# Minibinder mutations against a Bradyrhizobium AraC family transcriptional regulator

Target, an AraC family transcriptional regulator from Bradyrhizobium (possibly a single domain): MSRMSRIFSMETGLILKAWRQRARIAFAIDQLSVGRSISRVAADVGFSSVAAFSFAFRQLMKIPPTAFLHYLPKRVVSSVGECDSTP

Starting minibinder: PSEEDMRLLDEFFFSEPFRRRPRARRLLRALAHTDEDDRATQKRLIEELIEIAREQAAAEAAANQ

Co-folded model of the target and the binder:
Amino acid sequence: MSRMSRIFSMETGLILKAWRQRARIAFAIDQLSVGRSISRVAADVGFSSVAAFSFAFRQLMKIPPTAFLHYLPKRVVSSVGECDSTP
Amino acid sequence: PSEEDMRLLDEFFFSEPFRRRPRARRLLRALAHTDEDDRATQKRLIEELIEIAREQAAAEAAANQ
């Protein structure tokens, strides 16, 4: 029993809280992927503010939720209006 | 939950095959909405998630012979 994480054995409630937080972020990712706004998702998963949500999201995902949205297949307005008709 | 069980869960928790499973998705949603102090429910949901992670690990071990 050498390098066991004391956090896991001593503070079971803290471990449960950490996994609940991970679940909240995982659920938030699913909601963002289907087009819900950051503010609605933050409220739905129970964060007191968008700032609190963004902080927790960044700690787990390493990027803020706004950056994460840029990597999703967003409703990109097609560049149809950019047809090459100019000289 | 044992240390090995927590290690398995940590390994699979954010993986797409795990999260795509309908049961895992239901459990993650439920865990996300538990009250902060409701340790009994949190523990029950985590134990069910570990069960799924063990199934995933066994399937991968069998395929990886």
């Amino acid at each position: 029993m050498s390098r066991m994480s004391r956090i896991f054995s001593m503070e079971t409630g803290l471990i449960l809280k950490a996994w609940r937080q991970r679940a909240r972020i995982a659920f938030a990712i699913d909601q963002l992927s289907v087009g819900r706004s950051i503010s609605r998702v933050a409220a739905d998963v129970g964060f007191s503010s968008v700032a609190a949500f963004s902080f927790a999201f960044r700690q787990l995902m390493k990027i803020p939720p706004t950056a994460f949205l840029h990597y999703l297949p967003k409703r990109v307005v097609s560049s149809v209006g950019e047809c090459d008709s100019t000289p | 939950p044992s240390e090995e069980d927590m290690r398995l869960l940590d390994e699979f928790f954010f993986s797409e095959p795990f999260r795509r499973r309908p049961r895992a998705r239901r459990l993650l949603r439920a865990l996300a909405h538990t009250d902060e102090d409701d340790r009994a429910t949190q523990k029950r949901l985590i134990e069910e998630l570990i069960e799924i992670a063990r199934e995933q690990a066994a399937a991968e071990a069998a395929a990886n012979q």

All structures and binding effects described here were predicted by computation, not measured in experiments.

## E3K, L31Q, D35E

The E3K/L31Q/D35E mutant was predicted to destabilize the complex greatly, and no reliable binding mode emerged. Binder Leu31 had rested against target Arg20 and Ala23, whereas the other two positions made little or no contact. Making a hydrophobic contact polar was the likeliest cause.

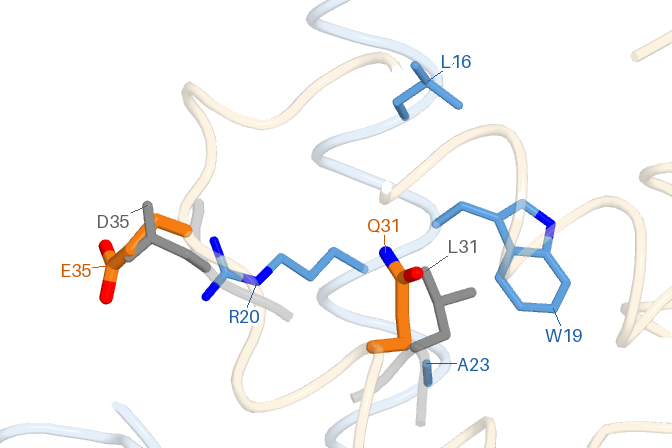
L31Q and D35E near target Trp19, Arg20 and Ala23, with old side chains gray, new ones orange and target residues blue. Throughout, dashed lines are the polar contacts of just the one model drawn; the text counts only contacts that most of the models share.

## E3Q, D10L, E36Q, Q42F

Computed binding went down sharply with E3Q, D10L, E36Q and Q42F. In the parent sequence, binder Asp10 touched target Trp19, Glu36 formed a salt bridge with target Lys17, and Gln42 met target Leu16. The mutant's placement was too uncertain to show which change mattered.

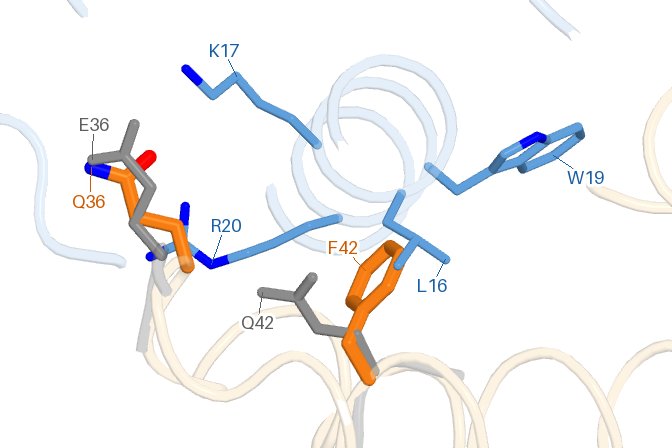
Q42F and E36Q laid onto the parent's pose, near target Leu16 and Lys17.

## D10M, R39Y

Predicted affinity decreased with D10M and R39Y. Binder Met10 reached beyond target Trp19 to Arg22 and Leu60, while binder Tyr39 traded target Gly13 and Leu16 for Lys17. The extra packing apparently failed to offset the lost charges or contacts.

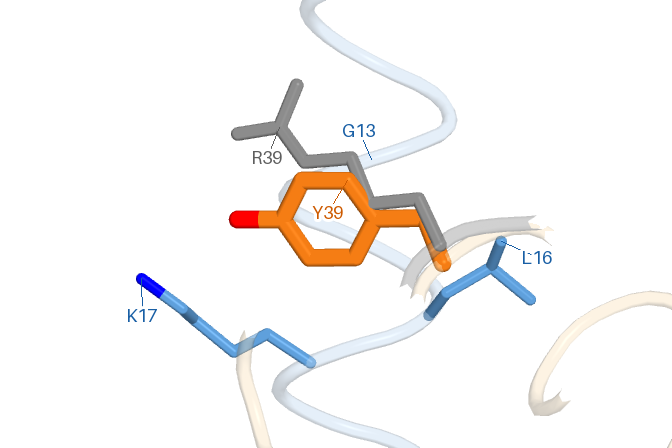
R39Y beside target Gly13, Leu16 and Lys17.

## F14A, E36K

F14A with E36K was predicted to destabilize the complex. Removing the binder's Phe14 ring ended its packing against target Arg22 and Ala26, and reversing the charge at position 36 broke the salt bridge to target Lys17. Either loss could have contributed.

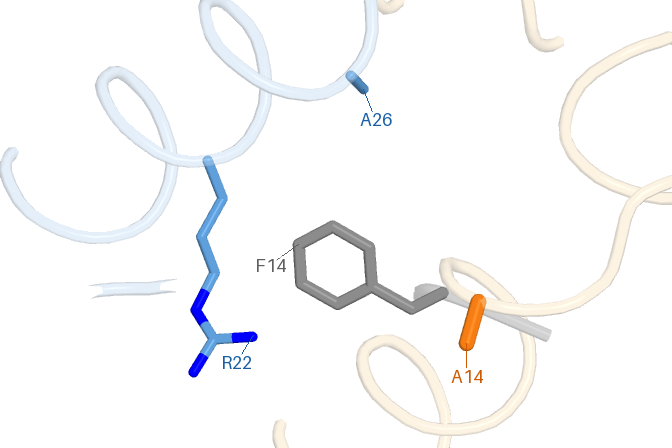
F14A beside target Arg22 and Ala26.

## F13I, T34S

Computed binding went up with F13I and T34S, and this mutant became the parent sequence. In the binder's loops, Ile13 kept target Trp19 and Arg22 but left Ala23, and Ser34 retained only the backbone hydrogen bond to target Arg20. Binder Phe14 newly reached target Leu60, so a smaller neighbor may have let its ring settle better.

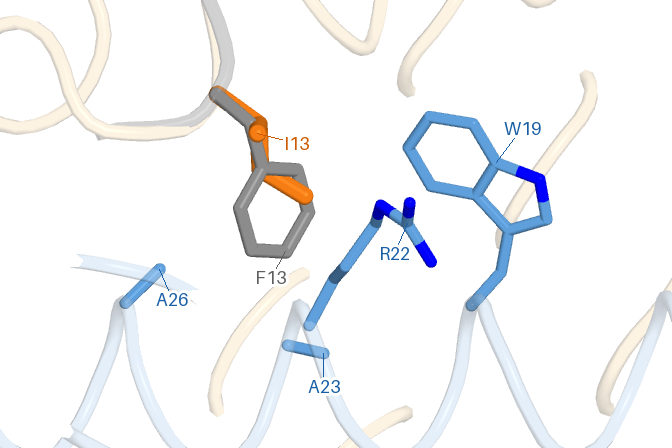
F13I near target Trp19, Arg22 and Ala23, with the old binder laid onto the new pose.

## R25M, L28I, I46F

R25M, L28I and I46F together increased predicted affinity and were carried forward. In binder helix 3, Met25 gave up a salt bridge to target Asp30 but still lay against it, and both Met25 and Ile28 reached target Phe27. In helix 4, Phe46 added target Ile15 to Leu16 and Trp19. Broader hydrophobic coverage plausibly outweighed the lost charge pair.

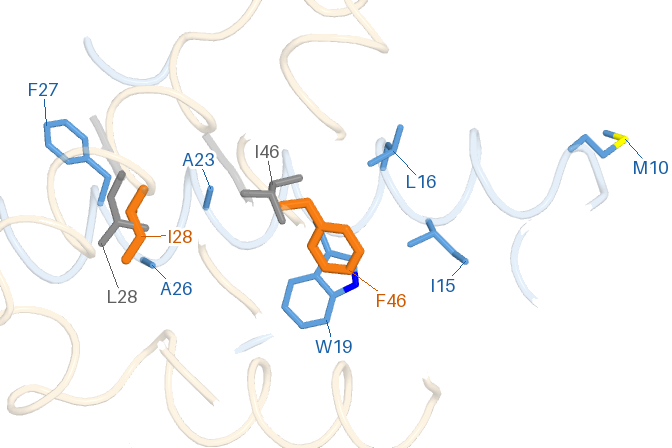
L28I and I46F among target Ile15, Leu16, Trp19, Ala23 and Phe27.

## R19E, A32Q

Predicted affinity decreased steeply with R19E and A32Q, leaving no dependable model of the complex. Binder Arg19 had lain against target Ile29 and Asp30, where glutamate could be repelled. Binder Ala32 had sat against target Ala23 and Arg24, where glutamine might not fit.

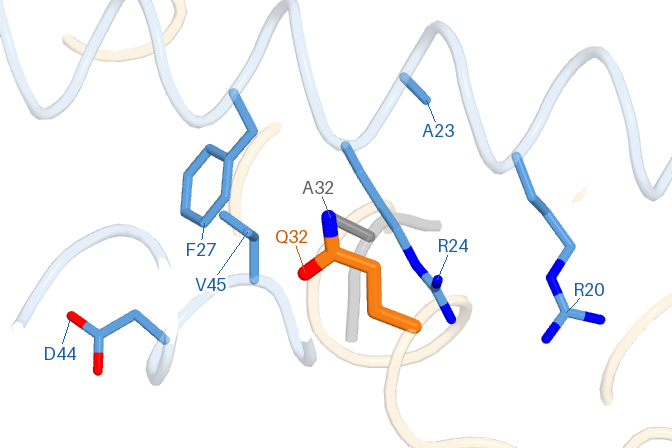
A32Q near target Ala23, Arg24 and Phe27.

## S2A, F14I, L31T, F46K

The S2A/F14I/L31T/F46K mutant had much lower computed binding. Binder Ile14 lost the ring's contacts with target Arg22 and Ile25, while binder Lys46 left target Ile15 and brought a charge near Leu16 and Trp19. New contacts from binder Ala2 to target Ile15 and binder Thr31 to target Trp19 evidently did not compensate.

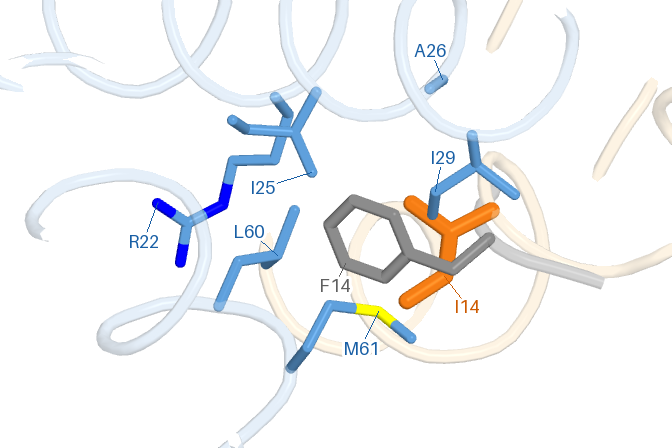
F14I among target Arg22, Ile25, Ile29, Leu60 and Met61.

## E36R, R39Y, R54K

E36R, R39Y and R54K left predicted affinity essentially unchanged and were not kept. Binder position 36 only grazed target Arg20 before and after, position 54 stayed off the interface, and Tyr39 kept target Leu16 while losing Gly13. These positions appeared tolerant in this background.

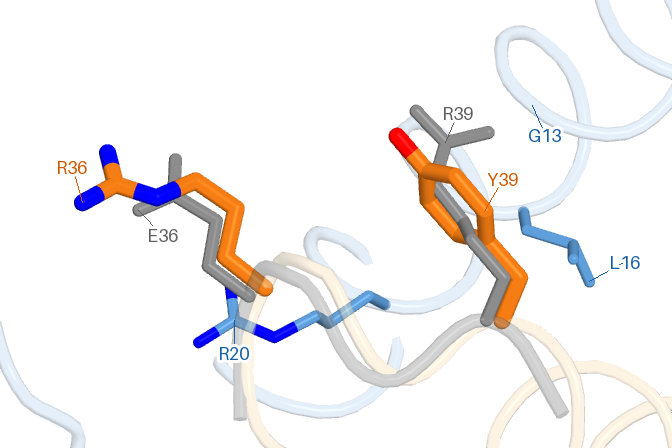
R39Y and E36R near target Gly13, Leu16 and Arg20.

## I13L, R19T, E36Q, K43M

A large destabilization of the complex was predicted for I13L, R19T, E36Q and K43M. Binder Leu13 lost target Arg22, and binder Thr19 lost target Ile29, while position 43 stayed on target Leu16. Binder Phe14, Met25 and Ile28 also shed contacts, suggesting a wider shift in packing.

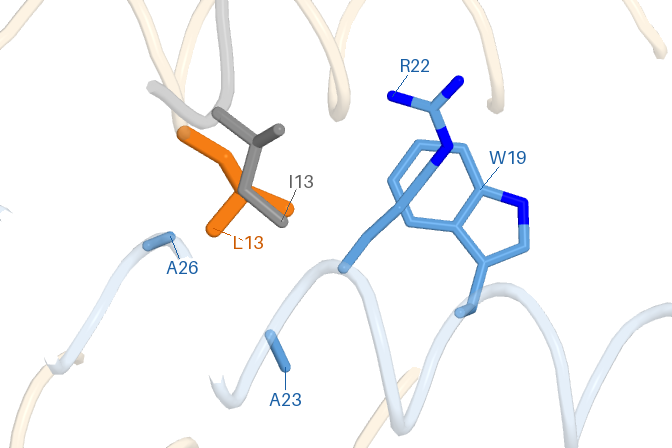
I13L near target Trp19, Arg22 and Ala26.

## D10V, R39N

With D10V and R39N, computed binding went down markedly. Binder Val10 still touched target Trp19 but could not keep the salt bridge that Asp10 now made with target Arg22. The shorter Asn39 of the binder only brushed target Gly13, Leu16 and Lys17. Both losses may have mattered.

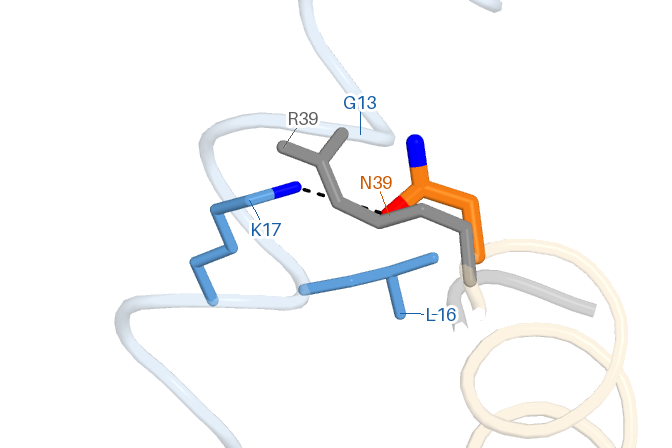
R39N beside target Gly13, Leu16 and Lys17.

## M6F, M25L, A32P

M6F, M25L and A32P greatly decreased predicted affinity, and the binder could not be placed reliably. Its Met6 had contacted target Ile15 and Trp19, and its Met25 target Phe27 and Asp30. Proline may have distorted helix 3, though either methionine replacement could also have fitted poorly.

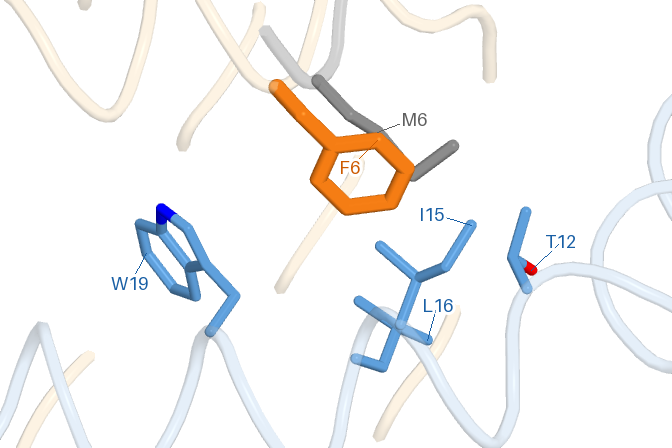
M6F near target Ile15, Leu16 and Trp19.

## L9A, R19D, E36Y

The L9A/R19D/E36Y mutant was predicted to destabilize the complex strongly. Binder Asp19 lost contact with target Ile29 and Asp30, consistent with charge repulsion, and binder Ala9 offered target Trp19 less surface. A new hydrogen bond from binder Tyr36 to target Lys17 was apparently insufficient.

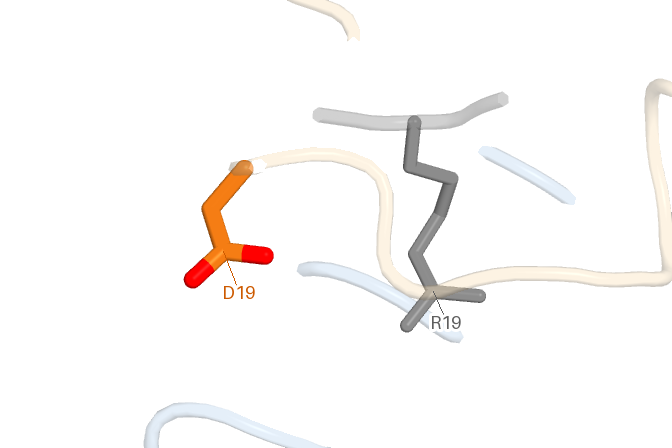
R19D, with the old binder laid onto the new pose and no target residue close enough to draw.

## E11R, L31F, K43M, I50V

E11R, L31F, K43M and I50V were predicted to stabilize the complex and entered the parent sequence. Binder Phe31 added target Trp19 to Arg20 and Ala23. Binder Met43 remained on target Leu16, and positions 11 and 50 made no lasting contact. Aromatic packing at position 31 was a plausible explanation, although no mutant isolated it.

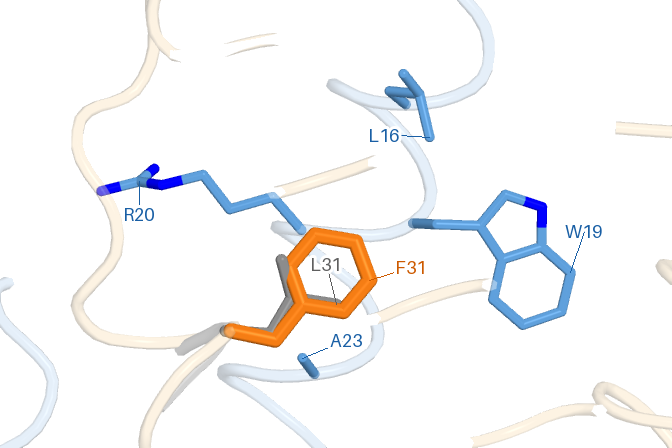
L31F near target Trp19, Arg20 and Ala23.

## R19H, F31H

Computed binding went down with R19H and F31H. Binder His19 kept target Ile29 but exchanged Asp30 for Ala26. Binder His31 touched the same residues as phenylalanine, so any cost there may have come from its smaller, more polar ring.

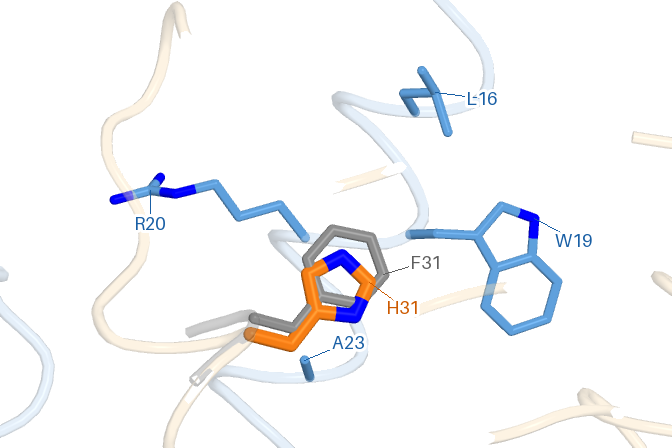
F31H near target Trp19, Arg20 and Ala23.

## L9V, I28V, F31M, D35N

Predicted affinity decreased substantially with L9V, I28V, F31M and D35N. Binder Met31 no longer reached target Trp19, while both valines kept their partners and Asn35 remained peripheral. The contacts alone hardly explained so large a drop, though smaller side chains may have packed more loosely.

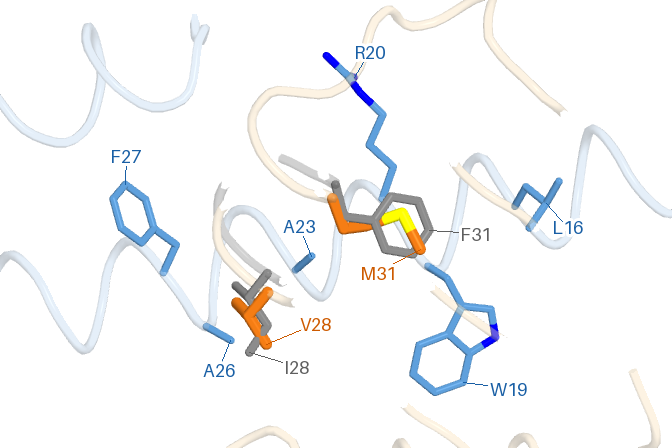
I28V and F31M near target Trp19, Ala23 and Phe27.

## P1I, A32G

P1I and A32G sent computed binding far down. Binder Ile1 kept target Ile15 and swapped Thr12 for Leu16, while binder Gly32 only skimmed target Arg20, Ala23 and Arg24. Losing alanine's methyl group may have weakened both the packing and the helix.

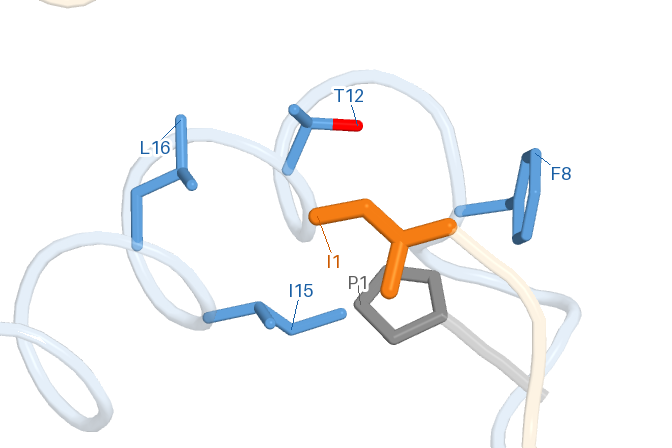
P1I near target Thr12, Ile15 and Leu16.

## Final design: E11R, F13I, R25M, L28I, L31F, T34S, K43M, I46F, I50V

The best design carried these nine mutations and had far higher predicted affinity than the starting minibinder, with a confidently modelled interface.

Final sequence: PSEEDMRLLDRFIFSEPFRRRPRAMRLIRAFAHSDEDDRATQMRLFEELVEIAREQAAAEAAANQ

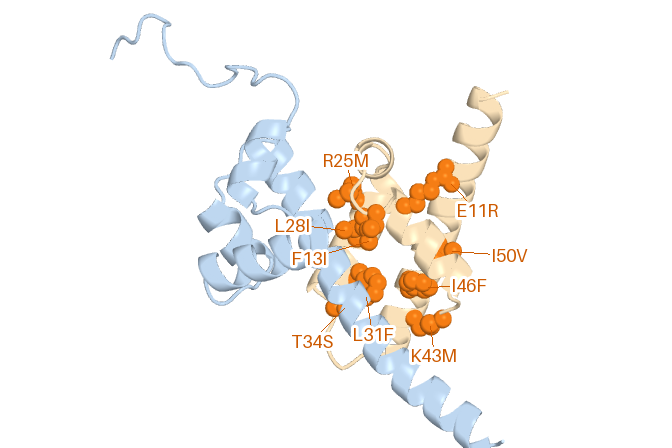
The final complex, with the target pale blue, the binder pale orange and side chains that differ from the start as orange spheres.

## What the predictions favored

The predictions favored hydrophobic coverage of the target's helical surface from Leu16 to Ile29, although mutations always came in groups and individual preferences remained inferences. Binder Met6, Leu9, Ile13, Phe31 and Phe46 surrounded target Trp19, with aromatic rings favored at 31 and 46 and isoleucine at 13. Binder Phe14 supplied a large ring to the patch around target Ile25, Leu60 and Met61, while binder Met25 and Ile28 covered target Phe27.

Charge appeared most useful at binder Asp10, opposite target Arg22, and binder Arg19, beside target Asp30. Binder position 32 suited alanine, as mutants with glutamine, proline or glycine there all had much lower computed binding. The predictions also argued against acidic residues at binder position 19, nonpolar ones at 10, polar ones at 31 or 46, and smaller side chains at 9, 14 or 28.